Side-chain substitutions in a minibinder against a MerR family regulator

The target was a MerR family transcriptional regulator from Bacillales.

Target sequence: MSKERHFSISELATMFDVSSRTIRYYEEVGMLTSETRDSLTKQRSYTNQERRRLKMILRGKKLGFSLQEIKEMILLYEANPEGEEEKKGIIQHADCKIQEINEQIQQLQLLRDEIIAHKERYLHTR

Starting binder sequence: MTVEERIRRIIRLADSPSAGFVARALRLKRELAREVPGGIPLLFRGLMASVSEPPAPDDDLDD

Modelled complex:
Amino acid sequence: MSKERHFSISELATMFDVSSRTIRYYEEVGMLTSETRDSLTKQRSYTNQERRRLKMILRGKKLGFSLQEIKEMILLYEANPEGEEEKKGIIQHADCKIQEINEQIQQLQLLRDEIIAHKERYLHTR
Amino acid sequence: MTVEERIRRIIRLADSPSAGFVARALRLKRELAREVPGGIPLLFRGLMASVSEPPAPDDDLDD
């Protein structure tokens, strides 16, 4: 049986210097998930994965991302926690854009050379 | 400076309690988004990669 580190809401609040109300708000809007550890007290616990999510939320907020943007980016990262599919998708997208840009550069270079040649003819024909 | 180094700096500044450091992090994020294709997804990867570690001390980023 594997053991998982669990955190109470007060442990997370202290760890990240935020209010328990803030943590509950993030759970209410679907960005954190807790587990019920004791059916009698209904006390909630958070896994280490949820601790990491909270840190990502707080960092994203400080960097000016909306909660919706943060939620979408966390979901993308968690679907590819090793980063292989995210990296692969980013690399593939970047490669496509680079190829498109290189094709445009080629076309613009040919046009520039044609304009230069055209200009040279007029400079000599007075 | 590499994109990875720029991302680490943004994260370190954003982790600071100083409003001035956070404001600088926001400027650097906007520059990253403008200058580096895919920079924002890479920033988020950096956020995740550093989650289980304490941030480095912020010793030369403000007076």
């Amino acid at each position: 049986m594997s053991k998982e580190r669990h955190f109470s809401i007060s442990e997370l609040a202290t760890m990240f210097d935020v209010s328990s109300r803030t943590i509950r708000y993030y759970e209410e809007v679907g960005m954190l998930t807790s587990e019920t550890r004791d059916s009698l007290t209904k006390q909630r616990s958070y896994t280490n994965q949820e601790r990491r999510r909270l840190k990502m939320i707080l960092r994203g907020k400080k960097l000016g991302f909306s909660l919706q943007e943060i939620k979408e980016m966390i979901l993308l990262y968690e679907a590819n926690p090793e980063g292989e599919e995210e990296k692969k998708g980013i690399i593939q997208h970047a490669d496509c854009k680079i190829q498109e840009i290189n094709e445009q550069i080629q076309q613009l270079q040919l046009l520039r050379d044609e304009i230069i040649a055209h200009k040279e003819r007029y400079l000599h024909t007075r | 400076m590499t994109v990875e180094e720029r991302i680490r700096r943004i994260i370190r500044l954003a982790d600071s309690p100083s409003a001035g450091f956070v404001a600088r992090a926001l400027r650097l994020k906007r520059e990253l988004a403008r200058e580096v294709p895919g920079g924002i997804p890479l920033l988020f990867r950096g956020l995740m990669a550093s989650v289980s570690e304490p941030p480095a001390p912020d010793d030369d980023l403000d007076d």

All structures and outcomes described here were computed from a model and, though plausible, have not been checked by experiment.

Round 1 changed binder proline 55 to leucine, and the predicted effect was neutral. Neither side chain held a lasting contact with the target from this loop position, and the starting sequence remained the working design.

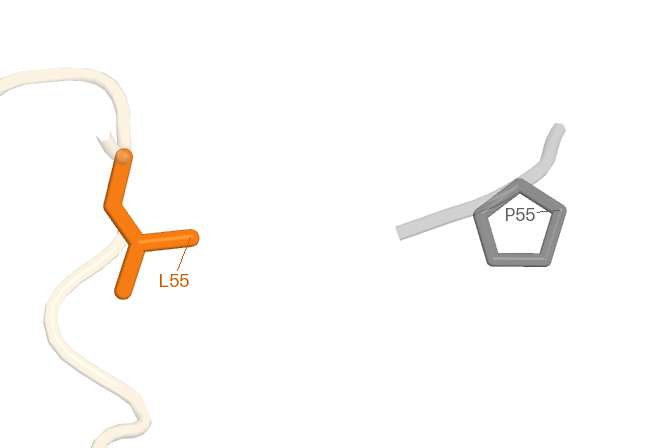
Binder proline 55 (gray) to leucine (orange), with the old binder overlaid on the new pose and no target residue (blue in other close-ups) near enough to draw. Throughout, dashed lines are the polar contacts of just the one model drawn; the text goes by what most predictions agree on, which may be fewer bonds.

In round 2, alanine 14 to valine in the binder's first helix was computed to be favorable. Alanine had touched target Leu63 and made a backbone hydrogen bond to Lys62, whereas valine lay against Arg59, Lys62 and Leu63. The added nonpolar contact probably outweighed the hydrogen bonds lost here and at binder Ser16. Val14 entered the working design.

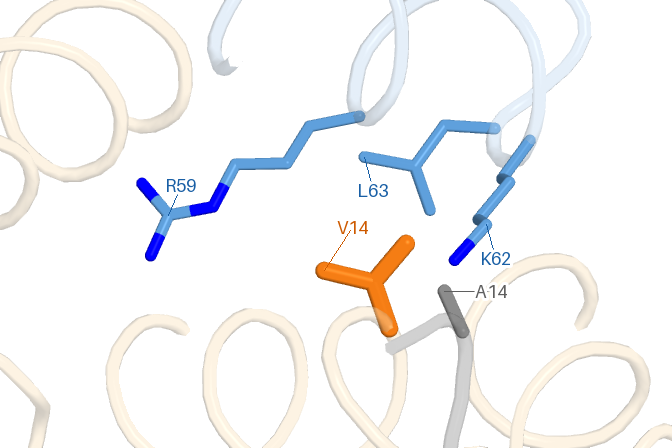
Binder alanine 14 to valine, with target Arg59, Lys62 and Leu63.

Round 3 combined alanine 49 to lysine with valine 51 to glutamine, and the predicted effect was strongly negative. Binder Ala49, in the third helix, had grazed target Tyr77, while Val51, in the following loop, had rested on target Arg52 and Lys55. The variant could not be placed reliably, and neither substitution could be blamed alone.

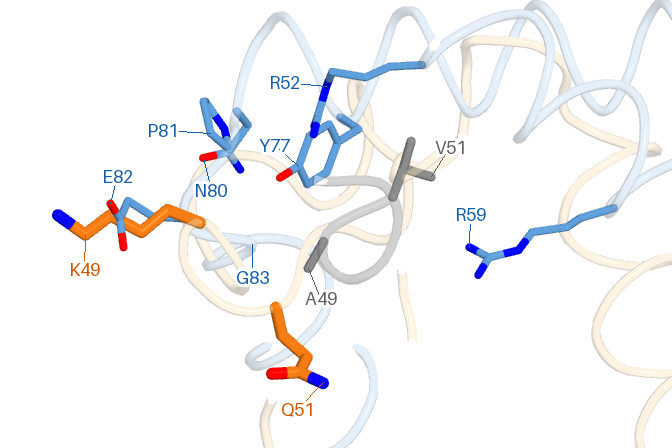
Binder alanine 49 to lysine and valine 51 to glutamine, overlaid on the earlier pose near target Arg52, Arg59 and Tyr77.

Proline 37 to threonine, in round 4, was computed to be highly unfavorable. This binder loop residue had leaned on target His93, and no dependable binding arrangement emerged without it. Proline's rigidity may have helped position the third helix.

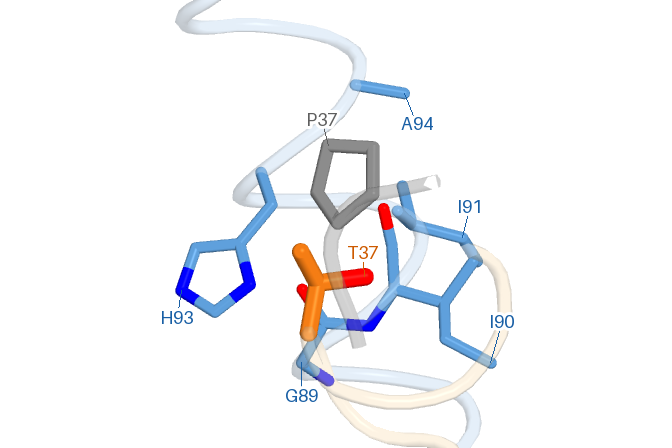
Binder proline 37 to threonine, overlaid on the earlier pose near target Ile90, His93 and Ala94.

Round 5 changed arginine 45 to methionine in the third helix, with a positive predicted effect. Arginine had touched target Tyr77 and Gly83 and hydrogen-bonded to the backbone of Asn80 and Pro81. Methionine kept only the Tyr77 contact, while binder Ile7 and Leu42 reached target Ile91 and Ala94, respectively. An uncharged chain may have suited these largely nonpolar surroundings better, and Met45 was kept.

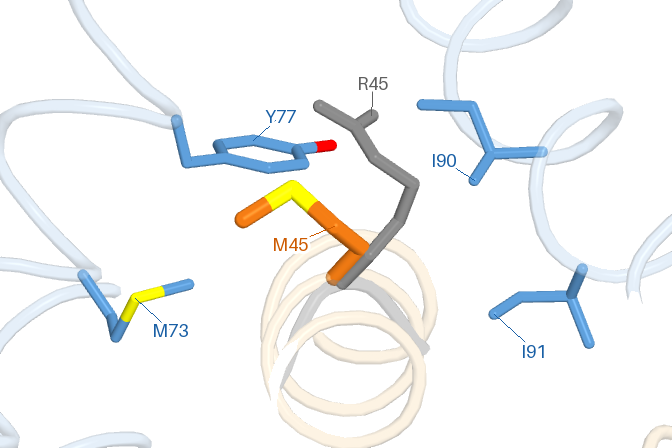
Binder arginine 45 to methionine, with the old binder overlaid on the new pose near target Met73, Tyr77, Ile90 and Ile91.

For valine 51 to arginine in round 6, the predicted effect was strongly negative. The valine's contact with target Arg52 and Lys55 gave way to an uncertain placement of the whole binder. Repulsion from those positive residues was a plausible cause.

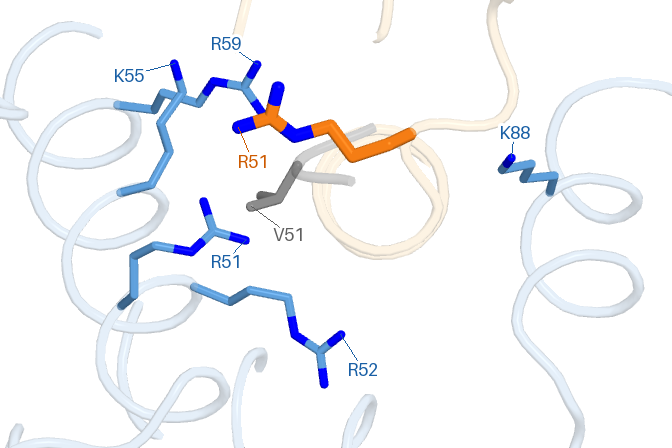
Binder valine 51 to arginine, overlaid on the earlier pose near target Arg51, Arg52 and Lys55.

Round 7, alanine 49 to valine, was computed to be very unfavorable. Alanine had fitted against target Tyr77 and Lys88, and the variant gave no trustworthy complex. A branched side chain may have been too bulky here, or less suited to the helix.

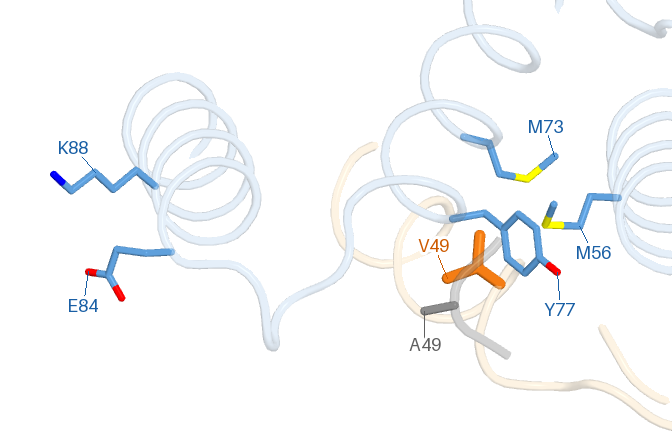
Binder alanine 49 to valine, with target Met56, Met73, Tyr77 and Lys88.

Round 8 paired phenylalanine 44 to tryptophan with serine 52 to aspartate, and the predicted effect was positive. In the third helix, tryptophan set a larger ring against the same target residues as phenylalanine: Met56, Phe65, Ile70 and Met73. In the loop, where serine had lacked a stable partner, aspartate formed salt bridges with target Arg51 and Arg52. Binder Val51 and Glu53 also gained backbone hydrogen bonds to target Lys55. Fuller packing, charge pairing or both could have contributed, and the substitutions joined the working design together.

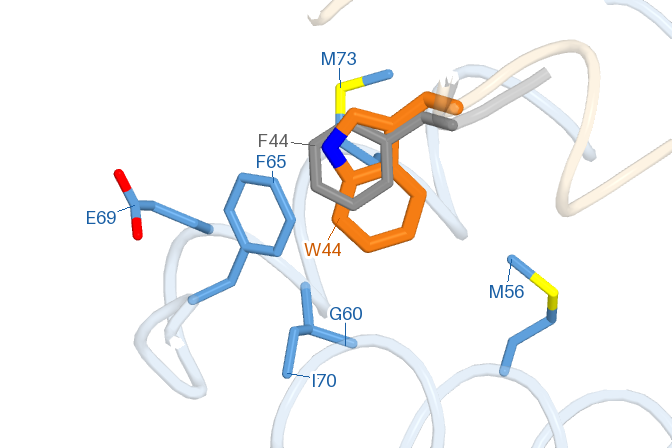
Binder phenylalanine 44 to tryptophan, with target Met56, Phe65, Ile70 and Met73.

Threonine 2 to serine made essentially no predicted difference in round 9 and was not kept. Neither residue, near the binder's amino terminus, engaged the target consistently.

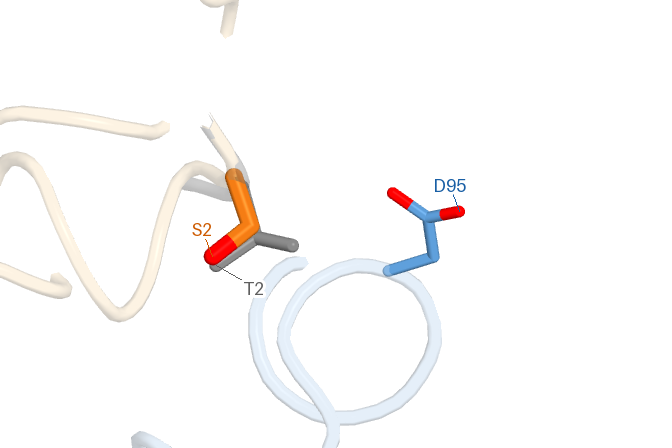
Binder threonine 2 to serine, with target Asp95.

In round 10, glutamate 53 to aspartate was computed to be neutral, leaving the working design unchanged. This loop residue kept its backbone hydrogen bond to target Lys55, an interaction that need not depend on side-chain length.

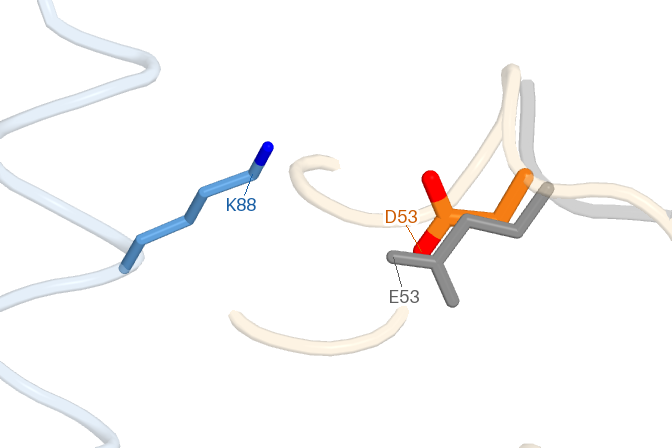
Binder glutamate 53 to aspartate, with target Lys88.

Round 11 changed glutamate 4 to tyrosine in the first helix, with no appreciable predicted effect. Glutamate had only brushed target Asp95, while tyrosine lay against Ile91 and Gln92. The added contacts brought no evident benefit, and binder Glu4 stayed.

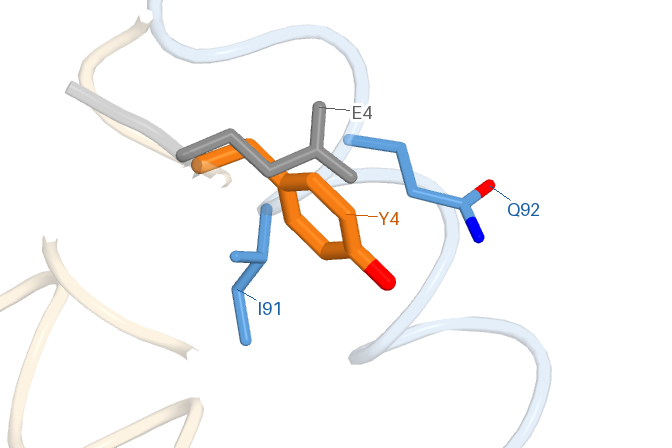
Binder glutamate 4 to tyrosine, with target Ile91 and Gln92.

Valine 14 to glutamate, in round 12, was computed to be strongly unfavorable. Glutamate still touched target Arg59, Lys62 and Leu63 and added salt bridges to the first two. However, the binder shifted, and its Asp15 and Leu47 lost their respective salt bridge and packing with target Arg59. The new charge may have competed with interactions already in place.

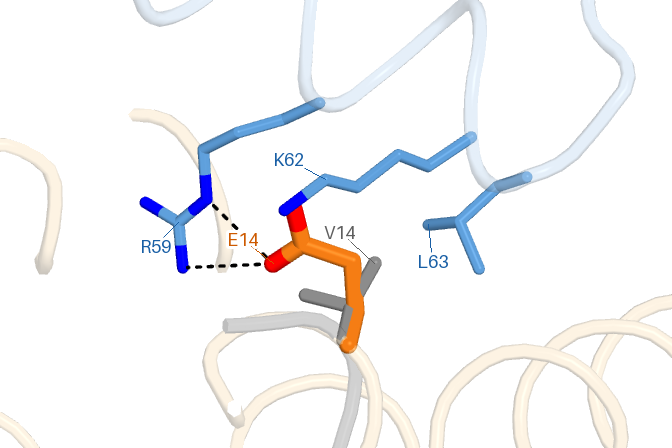
Binder valine 14 to glutamate, with the old binder overlaid on the new pose near target Arg59, Lys62 and Leu63.

Round 13 changed alanine 49 to isoleucine, and the predicted effect was large and negative. Alanine had no persistent contact in the working design, whereas isoleucine reached target Met56, Met73, Leu76, Tyr77 and Ile90. The binder moved, separating its Ile10 from target Leu63 and its Val14 from target Arg59. Together with the earlier variants, this suggested that position 49 needed to stay small.

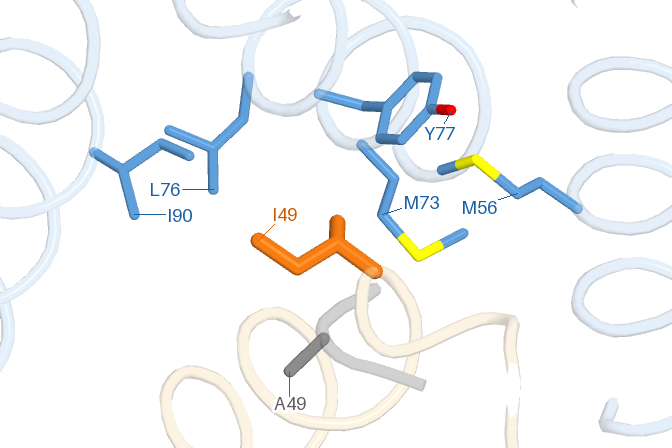
Binder alanine 49 to isoleucine, with the old binder overlaid on the new pose near target Met56, Met73, Leu76, Tyr77 and Ile90.

In round 14, tryptophan 44 to methionine with glutamate 53 to serine was computed to be unfavorable. Methionine retained target Phe65 and Met73 but lost Met56 and Ile70, while serine preserved the backbone bond to target Lys55. Reduced packing at position 44 seemed the likelier cause, although neither substitution was tested alone.

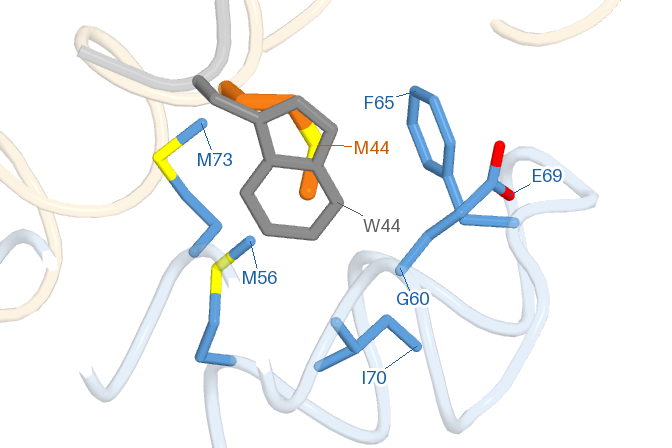
Binder tryptophan 44 to methionine, with target Met56, Phe65, Ile70 and Met73.

Round 15 combined isoleucine 11 to glutamate with aspartate 52 to lysine, for a strongly negative predicted effect. Binder Ile11, in the first helix, had made glancing contact with target Arg59, and binder Asp52 had paired with target Arg51 and Arg52. The variant had no reliable placement. Those arginines might have repelled lysine, but the change at position 11 could also have mattered.

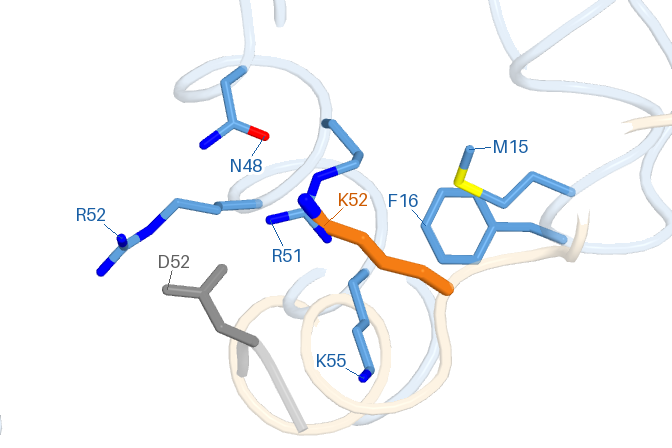
Binder aspartate 52 to lysine, overlaid on the earlier pose near target Arg51, Arg52 and Lys55.

Glycine 46 to lysine and valine 51 to aspartate, together in round 16, were computed to be highly unfavorable. Position 46, in the third helix, had no regular target partner before or after. Aspartate traded valine's packing against target Arg52, Lys55 and Met56 for salt bridges with Arg51, Arg52 and Lys55. The binder shifted, and its Ile40 left target Phe65. Loss of a nonpolar anchor would fit every variant at position 51, though the lysine's share remained unknown.

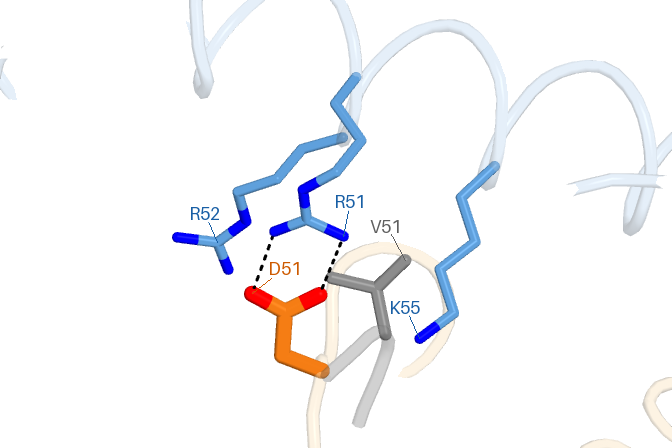
Binder valine 51 to aspartate, with the old binder overlaid on the new pose near target Arg51, Arg52 and Lys55.

Round 17 changed methionine 48 to arginine in the third helix, and the predicted effect was neutral. Methionine had contacted target Met56, Met73, Ile74 and Tyr77. In a shifted complex, arginine kept only Tyr77 and approached the like-charged target Lys87, while binder Trp44 and Met45 gained contact with that tyrosine. The contacts did not clearly explain this tolerance, and Met48 stayed.

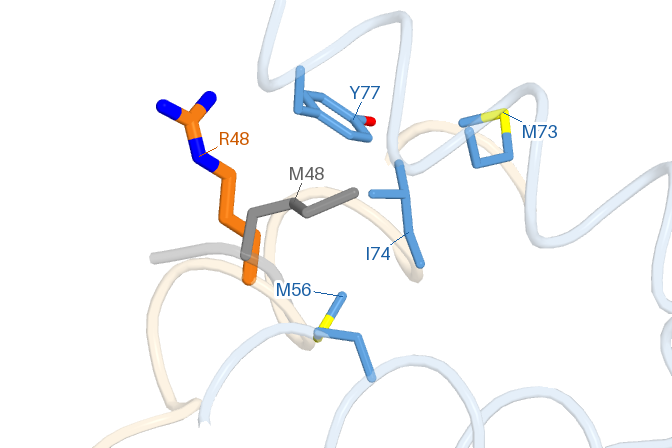
Binder methionine 48 to arginine, with target Met56, Met73, Ile74 and Tyr77.

The best design overall was the working design from round 8, carrying Val14, Trp44, Met45 and Asp52. Relative to the start, their combined predicted effect was strongly positive, and the interface was modelled with confidence.

Final binder sequence: MTVEERIRRIIRLVDSPSAGFVARALRLKRELAREVPGGIPLLWMGLMASVDEPPAPDDDLDD

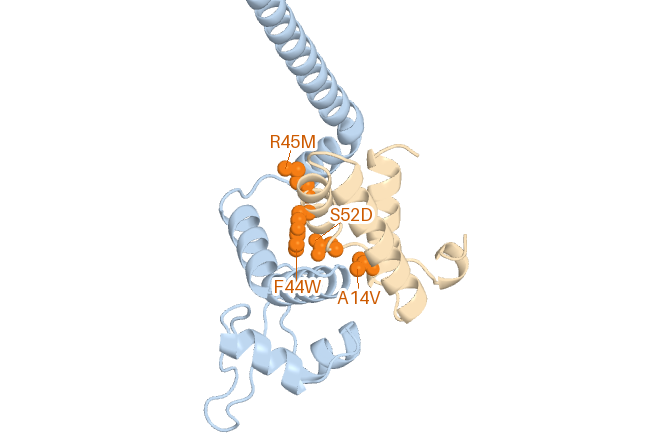
The final complex, with the target pale blue, the binder pale orange and side chains that differ from the start as orange spheres.

The predictions favored a nonpolar core with acidic residues at its edge. Binder Ile10, Val14, Leu26 and Leu47 gathered around target Leu63, with valine preferred to alanine or glutamate at position 14. A large aromatic at binder position 44 covered target Met56, Phe65, Ile70 and Met73, and methionine was preferred to arginine at 45. Binder Met48 extended this patch, although arginine was tolerated there. At the edge, binder Asp15 paired with target Lys55 and Arg59, and binder Asp52 with target Arg51 and Arg52.

The predictions also favored keeping the binder's proline at 37, a small alanine at 49 and a compact nonpolar valine at 51. They argued against bulk at 49, a negative charge at 14, polar or charged residues at 51 and, less certainly, a positive charge at 52. New salt bridges or packing brought no predicted gain when they displaced the binder from its established contacts.